Changing a nanobody against a heme oxygenase-like protein

The target is a heme oxygenase-like protein from Mucilaginibacter. Its site is a helical surface where nonpolar side chains lie among charged and polar ones. The binder is a 126-residue nanobody.

Target sequence: MLAEQLKHDTLESHQALEKILITKIRAIRSTNDYINLLQLFYTYFGGLEKQMSTMLVSDILPDYHDRRKAASLAEDITALGATPAELAATGSLPVLGSVPAALGALYVIEGSTLGGQVISRMIAGQLTLPEQLGLSFFTGYGAETQPMWQKFKNSINGLALTPEEALAMIDAARETFVKFKKWMDSHG

Starting nanobody: EVQLVESGGGLVQAGDSLRLSCTASGRTSSIGAMAWFRQAPGKEREFVSVIRFLLGGTDYADSVRGRFSISADSAKNTVYLQMNSLKPEDTAVYYCAVSGYFLAGSVYEPDDYVHWGQGTQVTVSS

Predicted starting complex, target first:
């Protein structure tokens, strides 16, 4: 129910982000190009994660600590010989003022594990990376990607949210897509 | 918003061919993939075939591979399902669906799709 509403209400903003992301990925011709993409993800998702770190997300989502974190982007960047950049400033990010809003941003982050499967294959096809270095974030949960995504949706659908809380979640998810697109448009 | 209209269903005999059409209207630039699903009486909706537009490629359920062929006419925003060597077990309501996701990691489940047509009945008599 709520996960389906999230899907419907964020479709347009999700698609807008995907179009610019595909364009950037198809333009990758070197390891440096790929590092730049990793930095865009790291600085944005890391900034969201920093906001979430001061919240009690695990009280509502017990497996939060098992979920993929921005640290794997930092590890990928480092493995490719670069230094992780500064996290995005709060003005560039949605403001996650409640745990429902944080779960909205997490919907975007967790949903990207599905797109990550496609992204990792595109990168592997466009570059020859030593021993597949730098692909751990986009590989994500590997074979567990669908189970982890279904488990996340089940958790969302099991929440007893007020209409105001559900709206806050949906608004945060949509804003996360919109501002990520803006982040990618203005950087790179 | 995207609206989907299926056509081409009907009653045919085993071994016959049939061609289904699905025409999309509205915000068609929002379509990442189009698929056919089918639902036999008393059964769950099941995947039949998919075509991806931006990333490219087609795929089929094992039960129809080699007999069914999916194609598109992007100028008409239309997807076709050519169904050859039809069997009584192909009897179902056939639904067209669109995924809005261009980077969809999965396209095989009903939950992967956002908009659905009303369906067209295909009946294959023995």
């Amino acid at each position: 129910m709520l996960a389906e509403q999230l899907k419907h209400d964020t479709l347009e903003s999700h698609q807008a982000l995907e179009k610019i992301l595909i364009t950037k990925i198809r333009a990758i011709r070197s390891t440096n190009d790929y590092i730049n993409l990793l930095q865009l993800f790291y600085t944005y998702f890391g900034g969201l994660e920093k906001q979430m770190s001061t919240m009690l997300v695990s009280d509502i989502l017990p497996d939060y600590h098992d979920r993929r974190k921005a640290a794997s982007l930092a590890e990928d960047i480092t493995a490719l010989g670069a230094t992780p950049a500064e996290l995005a400033a709060t003005g560039s990010l949605p403001v996650l003022g409640s745990v429902p809003a944080a779960l909205g941003a997490l919907y975007v982050i967790e949903g990207s594990t599905l797109g990550g499967q496609v992204i990792s294959r595109m990168i592997a096809g466009q570059l020859t990376l030593p021993e597949q270095l730098g692909l751990s974030f986009f590989t994500g949960y590997g074979a567990e990607t669908q189970p982890m995504w279904q488990k996340f949706k089940n958790s969302i659908n099991g929440l007893a949210l007020t209409p105001e809380e559900a709206l806050a979640m949906i608004d945060a998810a949509r804003e996360t897509f919109v501002k990520f697109k803006k982040w990618m448009d203005s950087h790179g | 918003e995207v609206q989907l209209v299926e056509s081409g269903g009907g009653l045919v005999q085993a071994g016959d061919s049939l061609r289904l059409s699905c025409t999309a209207s509205g915000r068609t630039s929002s379509i990442g993939a189009m698929a056919w699903f089918r639902q036999a009486p008393g059964k769950e909706r099941e995947f039949v075939s998919v075509i991806r537009f931006l990333l490219g490629g087609t795929d089929y359920a094992d039960s129809v591979r080699g007999r069914f062929s999916i194609s598109a006419d992007s100028a008409k925003n239309t997807v076709y399902l050519q169904m050859n060597s039809l069997k009584p077990e192909d009897t179902a309501v056939y639904y067209c669906a669109v995924s809005g996701y261009f980077l969809a990691g999965s396209v095989y489940e009903p939950d992967d799709y956002v908009h659905w047509g009303q369906g067209t009945q295909v009946t294959v008599s023995s």

Numbering runs sequentially along each chain, not by an antibody scheme. The structures and binding effects described here may be plausible, but all are predicted and none is measured.

At the start, the nanobody's CDR3 lays Y101, F102 and L103 along the target helix running from K7 to I22, with L103 also reaching target V118 and I119. In CDR2, L54 meets target I22 and L55 meets target V118. Every change below is in the nanobody, and each mutant is made from and compared with the running best, initially this design.

Y101S+F102Y+L103Y is predicted to be harmful. Y101 had rested against target K7, L11 and H14, F102 against target Q15, E18, K19 and I22, and L103 in a largely nonpolar patch. The mutant cannot be placed reliably, so its contacts are unknown and no single change can be blamed.

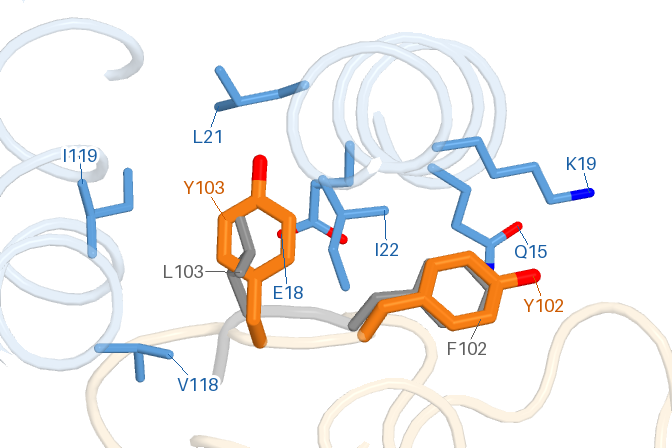
L103Y and F102Y near target E18, I22 and V118, with old side chains gray, new ones orange and target residues blue. These views use one predicted model apiece and draw its polar contacts as dashes; only those that persist from model to model count as bonds in the text.

S29W+F102Q+L103D is inferior by the score, and its position on the target is uncertain. S29 in CDR1 only grazed target K19. The likelier trouble is in CDR3, where glutamine gives up an aromatic face and aspartate puts a negative charge where leucine met hydrocarbon and the acidic target E18.

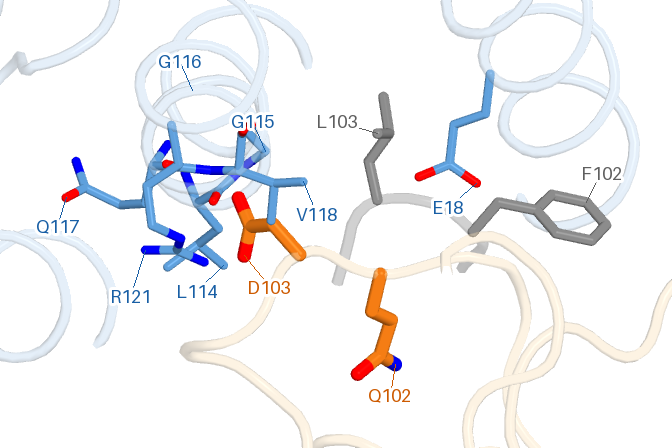
L103D and F102Q, overlaid on the earlier pose, near target E18, L114 and V118.

L54I+Y101S+D112E is predicted to boost binding and becomes the running best. I54 keeps the leucine's contact with target I22 and its backbone hydrogen bond to target R26. S101 trades the tyrosine's packing for a hydrogen bond to target E18, a good partner for a small hydroxyl. Position 112, previously without a steady contact, now bonds to target K7 through backbone. The gain may be shared, but Y101S is evidently acceptable in this company.

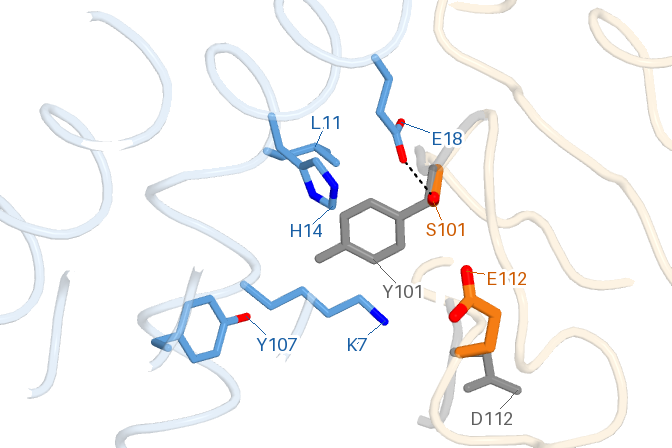
Y101S and D112E with target K7, L11, H14 and E18.

R52K+L55I+L103T is predicted to be very harmful, leaving no dependable pose. Lysine retains the positive charge that R52 held near target R121, and isoleucine keeps position 55, which lay against target I22 and M122, nonpolar. Threonine, shorter and more polar than L103, is the natural suspect, since it may underfill the patch around target L21, I22 and I119.

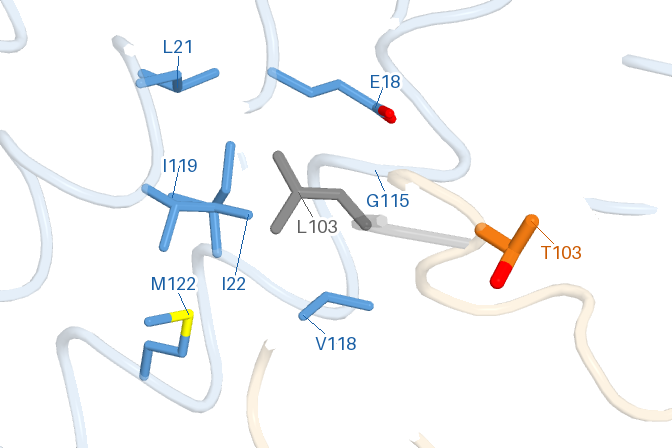
L103T, overlaid on the earlier pose, among target L21, I22, V118 and I119.

L103Y+D111E is far inferior by the score, again with no settled placement. D111 had a backbone hydrogen bond to target K7 and a salt bridge to target K153, and glutamate preserves its charge while lengthening its reach. Both mutants containing Y103 have lost their pose, suggesting that the ring fits poorly in the leucine's space.

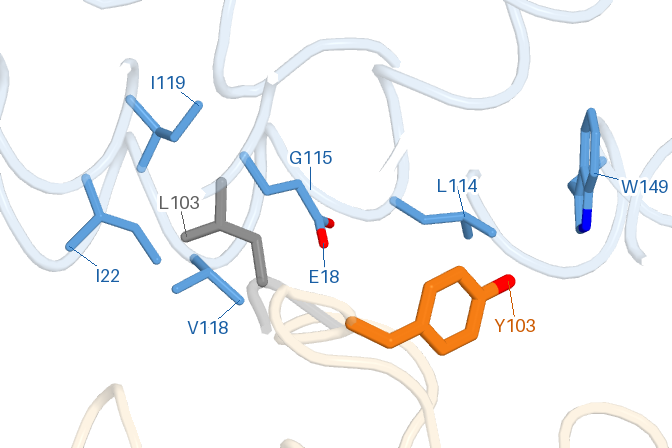
L103Y, overlaid on the earlier pose, near target E18, I22, V118 and I119.

With L103V+G105Y+S106N, predicted binding is greatly diminished and the docking becomes ambiguous. G105 had brushed target L114 and V118, and S106 target L114 and Q146. Valine shortens the side chain at 103 while tyrosine adds bulk nearby, and either could unseat the loop.

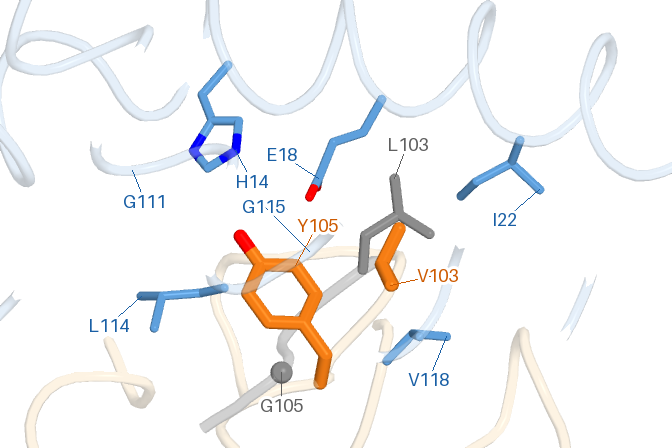
L103V and G105Y near target E18, I22, L114 and V118.

F102W+E112G is predicted to be strongly harmful, and no trustworthy complex emerges. F102 lay along target Q15, E18 and K19, where tryptophan may be too broad. Glycine removes a charge and may loosen the backbone that bonded to target K7.

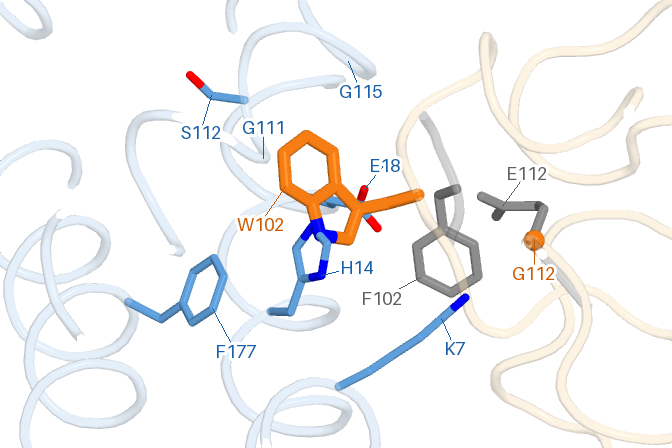
F102W and E112G, overlaid on the earlier pose, near target K7, H14 and E18.

L55I+F102Y+A104N is superior by the score and is carried forward. I55 holds target I22 but lets go of M122. Y102 keeps the phenylalanine's contacts and adds target I22, and its hydroxyl plausibly suits these partly polar surroundings. Where A104 only skimmed target V118, N104 rests against target L114.

Neighboring residues adjust too. Nanobody G105 forms a backbone-to-backbone hydrogen bond with target L114, and L103 leaves target V118. Nanobody E112 exchanges its bond to target K7 for a hydrogen bond to target W149 and a salt bridge to target K153. The benefit may thus come from a reseated CDR3.

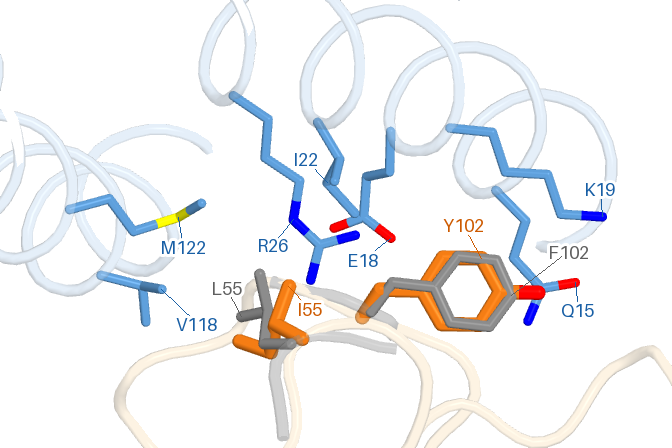
F102Y and L55I with target Q15, E18, K19, I22 and M122.

G57I+S106L is predicted to boost binding greatly and becomes the running best. G57 had no steady contact, whereas I57 lightly touches target V118, R121 and M122. S106 lay against target L114 and hydrogen-bonded to target Q146; leucine gives up that bond but packs against both, a sensible use of hydrocarbon beside another leucine.

CDR2 also engages more fully, with R52 reaching target V118, I54 target K19 and I55 target M122. Better nonpolar coverage seems to outweigh the losses, which include the hydrogen bonds from nanobody L103 to target E18 and from nanobody E112 to target W149.

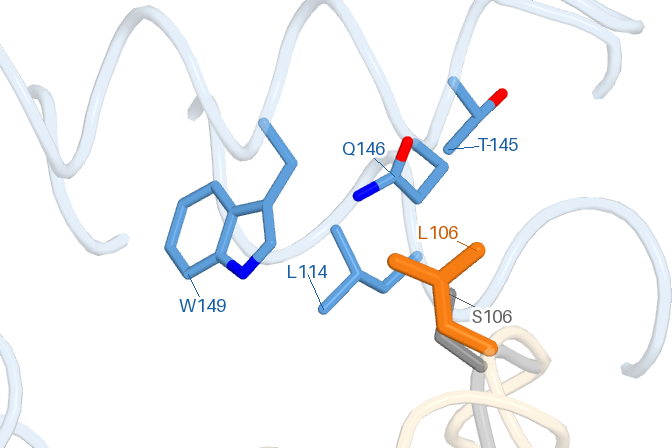
S106L with target L114, T145, Q146 and W149.

G32D+R52P+G105A is far inferior by the score. D32 in CDR1 presses on target Q15, which glycine only grazed, but brings its charge near target E18. P52 removes the like-charge pairing with target R121, yet forfeits the contact with target V118. A105 loses the backbone bond to target L114, and nanobody I54 comes away from target K19, I22 and R26. Extra CDR3 packing against target V118 apparently cannot compensate.

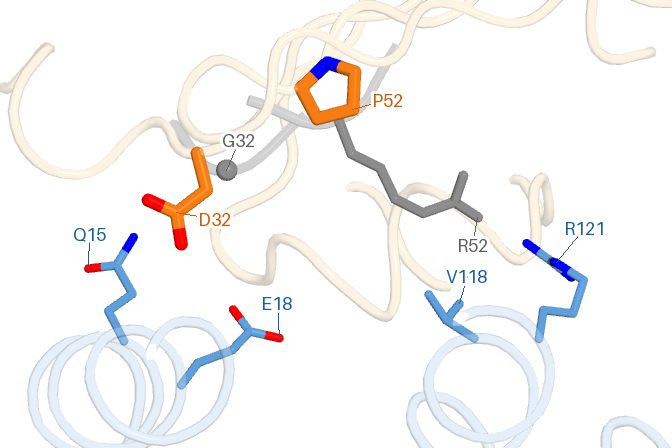
G32D and R52P with target Q15, E18, V118 and R121.

I55L+L106D is predicted to diminish binding sharply. L55 still meets target I22 and M122 and even adds a backbone hydrogen bond to target R26. D106 loses target Q146 and leaves a carboxylate against the nonpolar target L114, probably a costly place for a charge. Nanobody R52 also releases target V118, and T58 loses its backbone bond to target R121, although E112 gains a salt bridge to target K7.

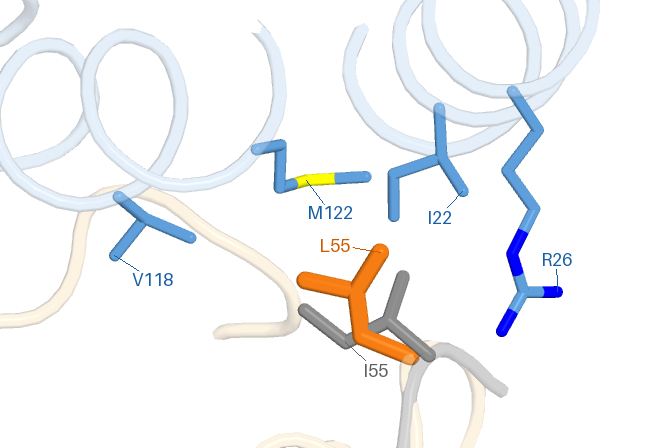
I55L with target I22, R26, V118 and M122.

S101Y+Y102F+L106P is predicted to be very harmful, with no reliable binding position. The first two changes restore starting residues, removing the serine that bonded to target E18 and the hydroxyl at 102. Since the starting design docked with both, suspicion falls on proline, which constrains the backbone and replaces the leucine covering target L114 and Q146.

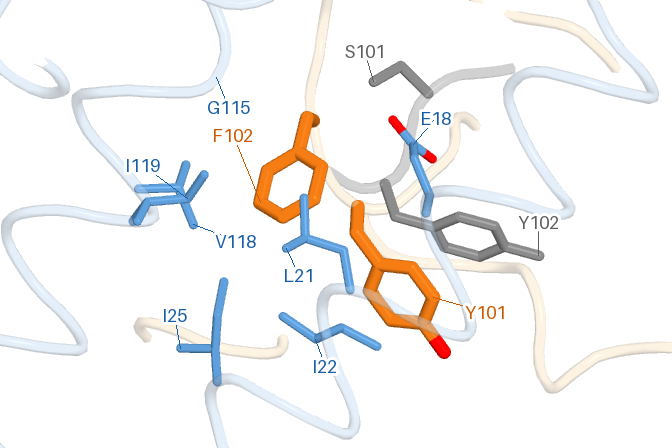
Y102F and S101Y near target E18, L21, I22 and V118.

I31L+I55L+T58V, conservative as it looks, is far inferior by the score. Position 31 grazes target Q15 as before, and L55 again adds the bond to target R26. V58 loses the threonine's backbone bond to target R121, while nanobody D59 loses its salt bridge to that arginine and R52 its contact with target V118. Nanobody L103 gains target V118 but leaves I119. Weaker attachment around target R121 is a plausible cause.

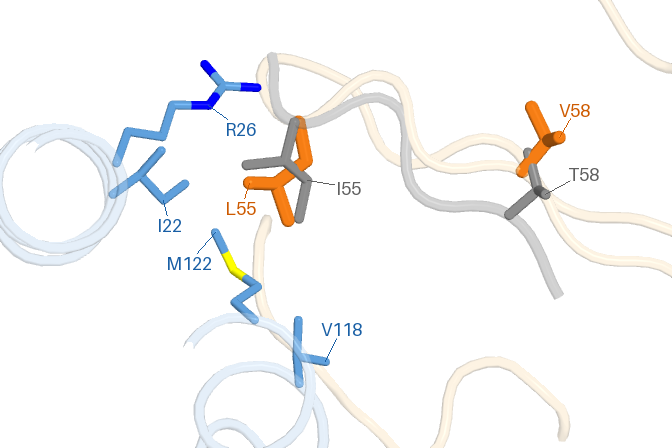
I55L and T58V with target I22, R26, V118 and M122.

For D59E+L103G+G105P, the prediction is much diminished binding and an unresolved pose. Glutamate keeps the charge that paired with target R121, but glycine strips away the side chain lying against target E18, L21, I22 and I119. Proline, rigid and lacking an amide hydrogen, could also disrupt the backbone bond to target L114.

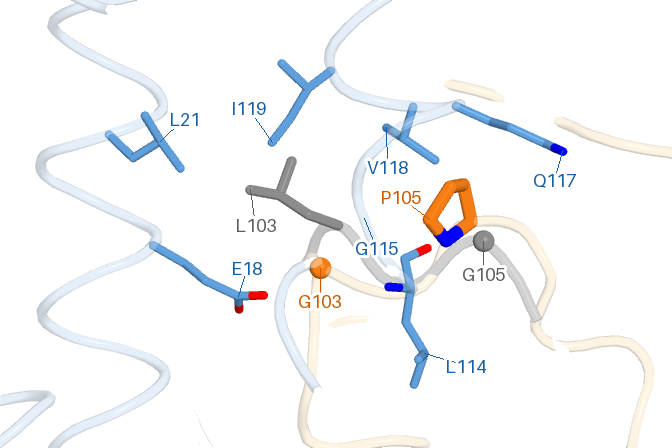
L103G and G105P, overlaid on the earlier pose, near target L21, L114 and I119.

I54V+Y102F+Y108R is predicted to be harmful. The shorter V54 keeps target I22 and R26 but no longer reaches K19. F102 retains the tyrosine's contacts, and R108 loses a faint touch on target Q146. These local differences explain little. More telling may be that nanobody T58 and D59 release target R121, and R52 leaves target V118.

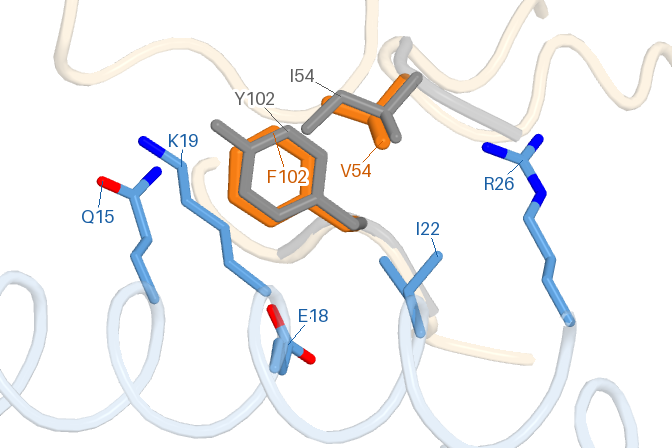
Y102F and I54V with target Q15, E18, K19, I22 and R26.

D59L+Y102N+G105R is greatly inferior by the score and cannot be docked with confidence. Leucine cannot form a salt bridge with target R121, asparagine lacks the ring that spanned target Q15 to I22, and arginine adds a long, charged side chain where the loop approached target L114. Any of these could be costly.

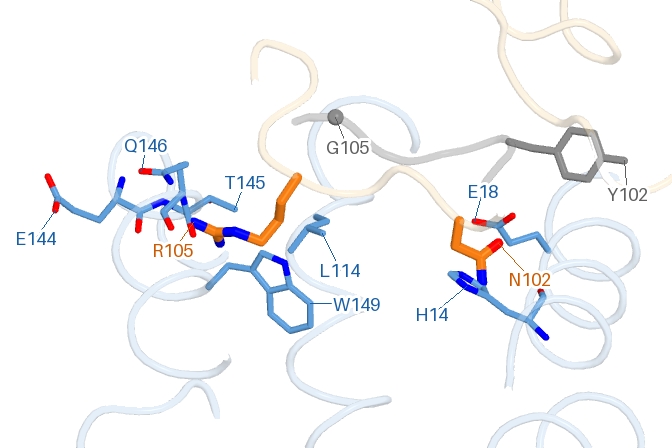
Y102N and G105R, overlaid on the earlier pose, near target E18, L114 and Q146.

I55P+G105Y+L106Y is predicted to diminish binding severely, despite new CDR3 contacts. Y105 keeps the backbone bond to target L114 and spreads over target Q117, V118 and R121. Y106 retains the leucine's partners, adds target T145 and hydrogen-bonds to target Q117. However, P55 abandons target I22 and M122 and merely brushes R26, while nanobody R52 and I54 lose target V118 and K19, respectively. The CDR3 gains seem not to repay the CDR2 losses.

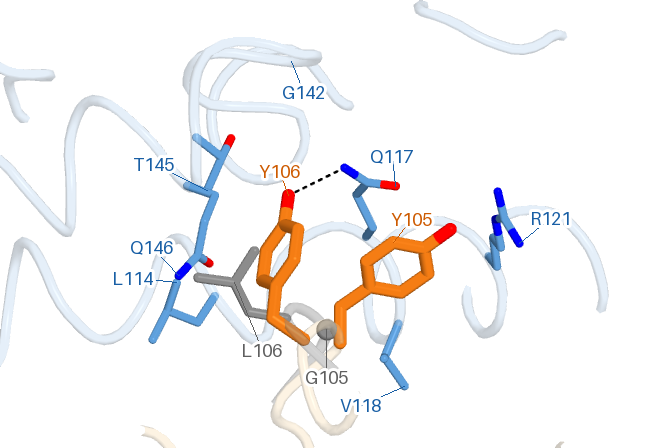
L106Y and G105Y with target L114, Q117, V118, R121 and Q146.

D59E+L103W+N104F is predicted to be highly harmful, and its placement is uncertain. Large rings replace the leucine beside target L21, I22 and I119 and the asparagine against target L114, probably crowding the loop. The longer acid at 59 might also pair less well with target R121.

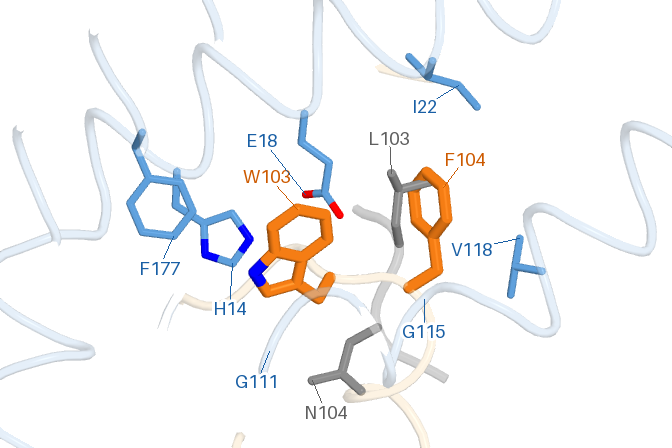
L103W and N104F near target E18, I22, G115 and V118.

The best design overall is the one reached with G57I+S106L. It carries L54I+L55I+G57I+Y101S+F102Y+A104N+S106L+D112E, is far superior to the start by the score, and has a confidently predicted interface.

Final nanobody: EVQLVESGGGLVQAGDSLRLSCTASGRTSSIGAMAWFRQAPGKEREFVSVIRFIIGITDYADSVRGRFSISADSAKNTVYLQMNSLKPEDTAVYYCAVSGSYLNGLVYEPDEYVHWGQGTQVTVSS

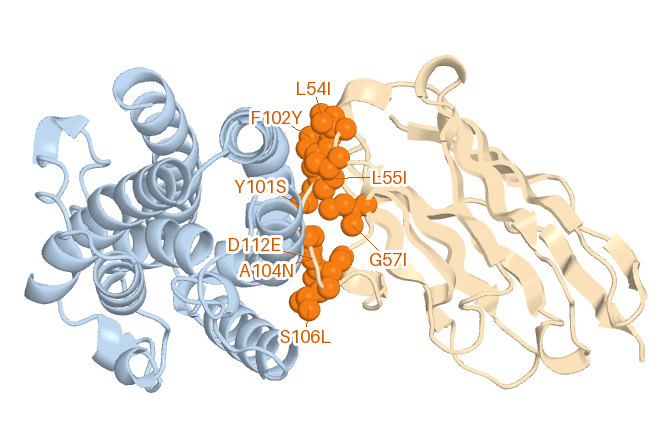
The whole final complex, with the target pale blue, the nanobody pale orange and side chains that differ from the start as orange spheres.

The predictions favor a binder that covers this target's nonpolar patches with both CDR3 and CDR2, though no change was tested alone. In CDR3, they favor leucine at 103 against target L21, I22 and I119, and a tyrosine-sized ring at 102 along target Q15 to I22. Serine at 101 bonds to target E18, while asparagine at 104, glycine at 105 and leucine at 106 fit around target L114. Glutamate at 112 pairs with target K153. In CDR2, they favor isoleucines at 54, 55 and 57 around target I22 and M122, R52 against target V118, and T58 and D59 holding target R121.

The predictions argue against replacing L103, since every mutant that does so loses its pose, whether the substitute is larger, smaller or charged. They also disfavor replacing G105, putting proline into these contact loops, and placing acids beside target E18 or L114. Added contacts in CDR3 appear to be a poor bargain when CDR2 loses its hold.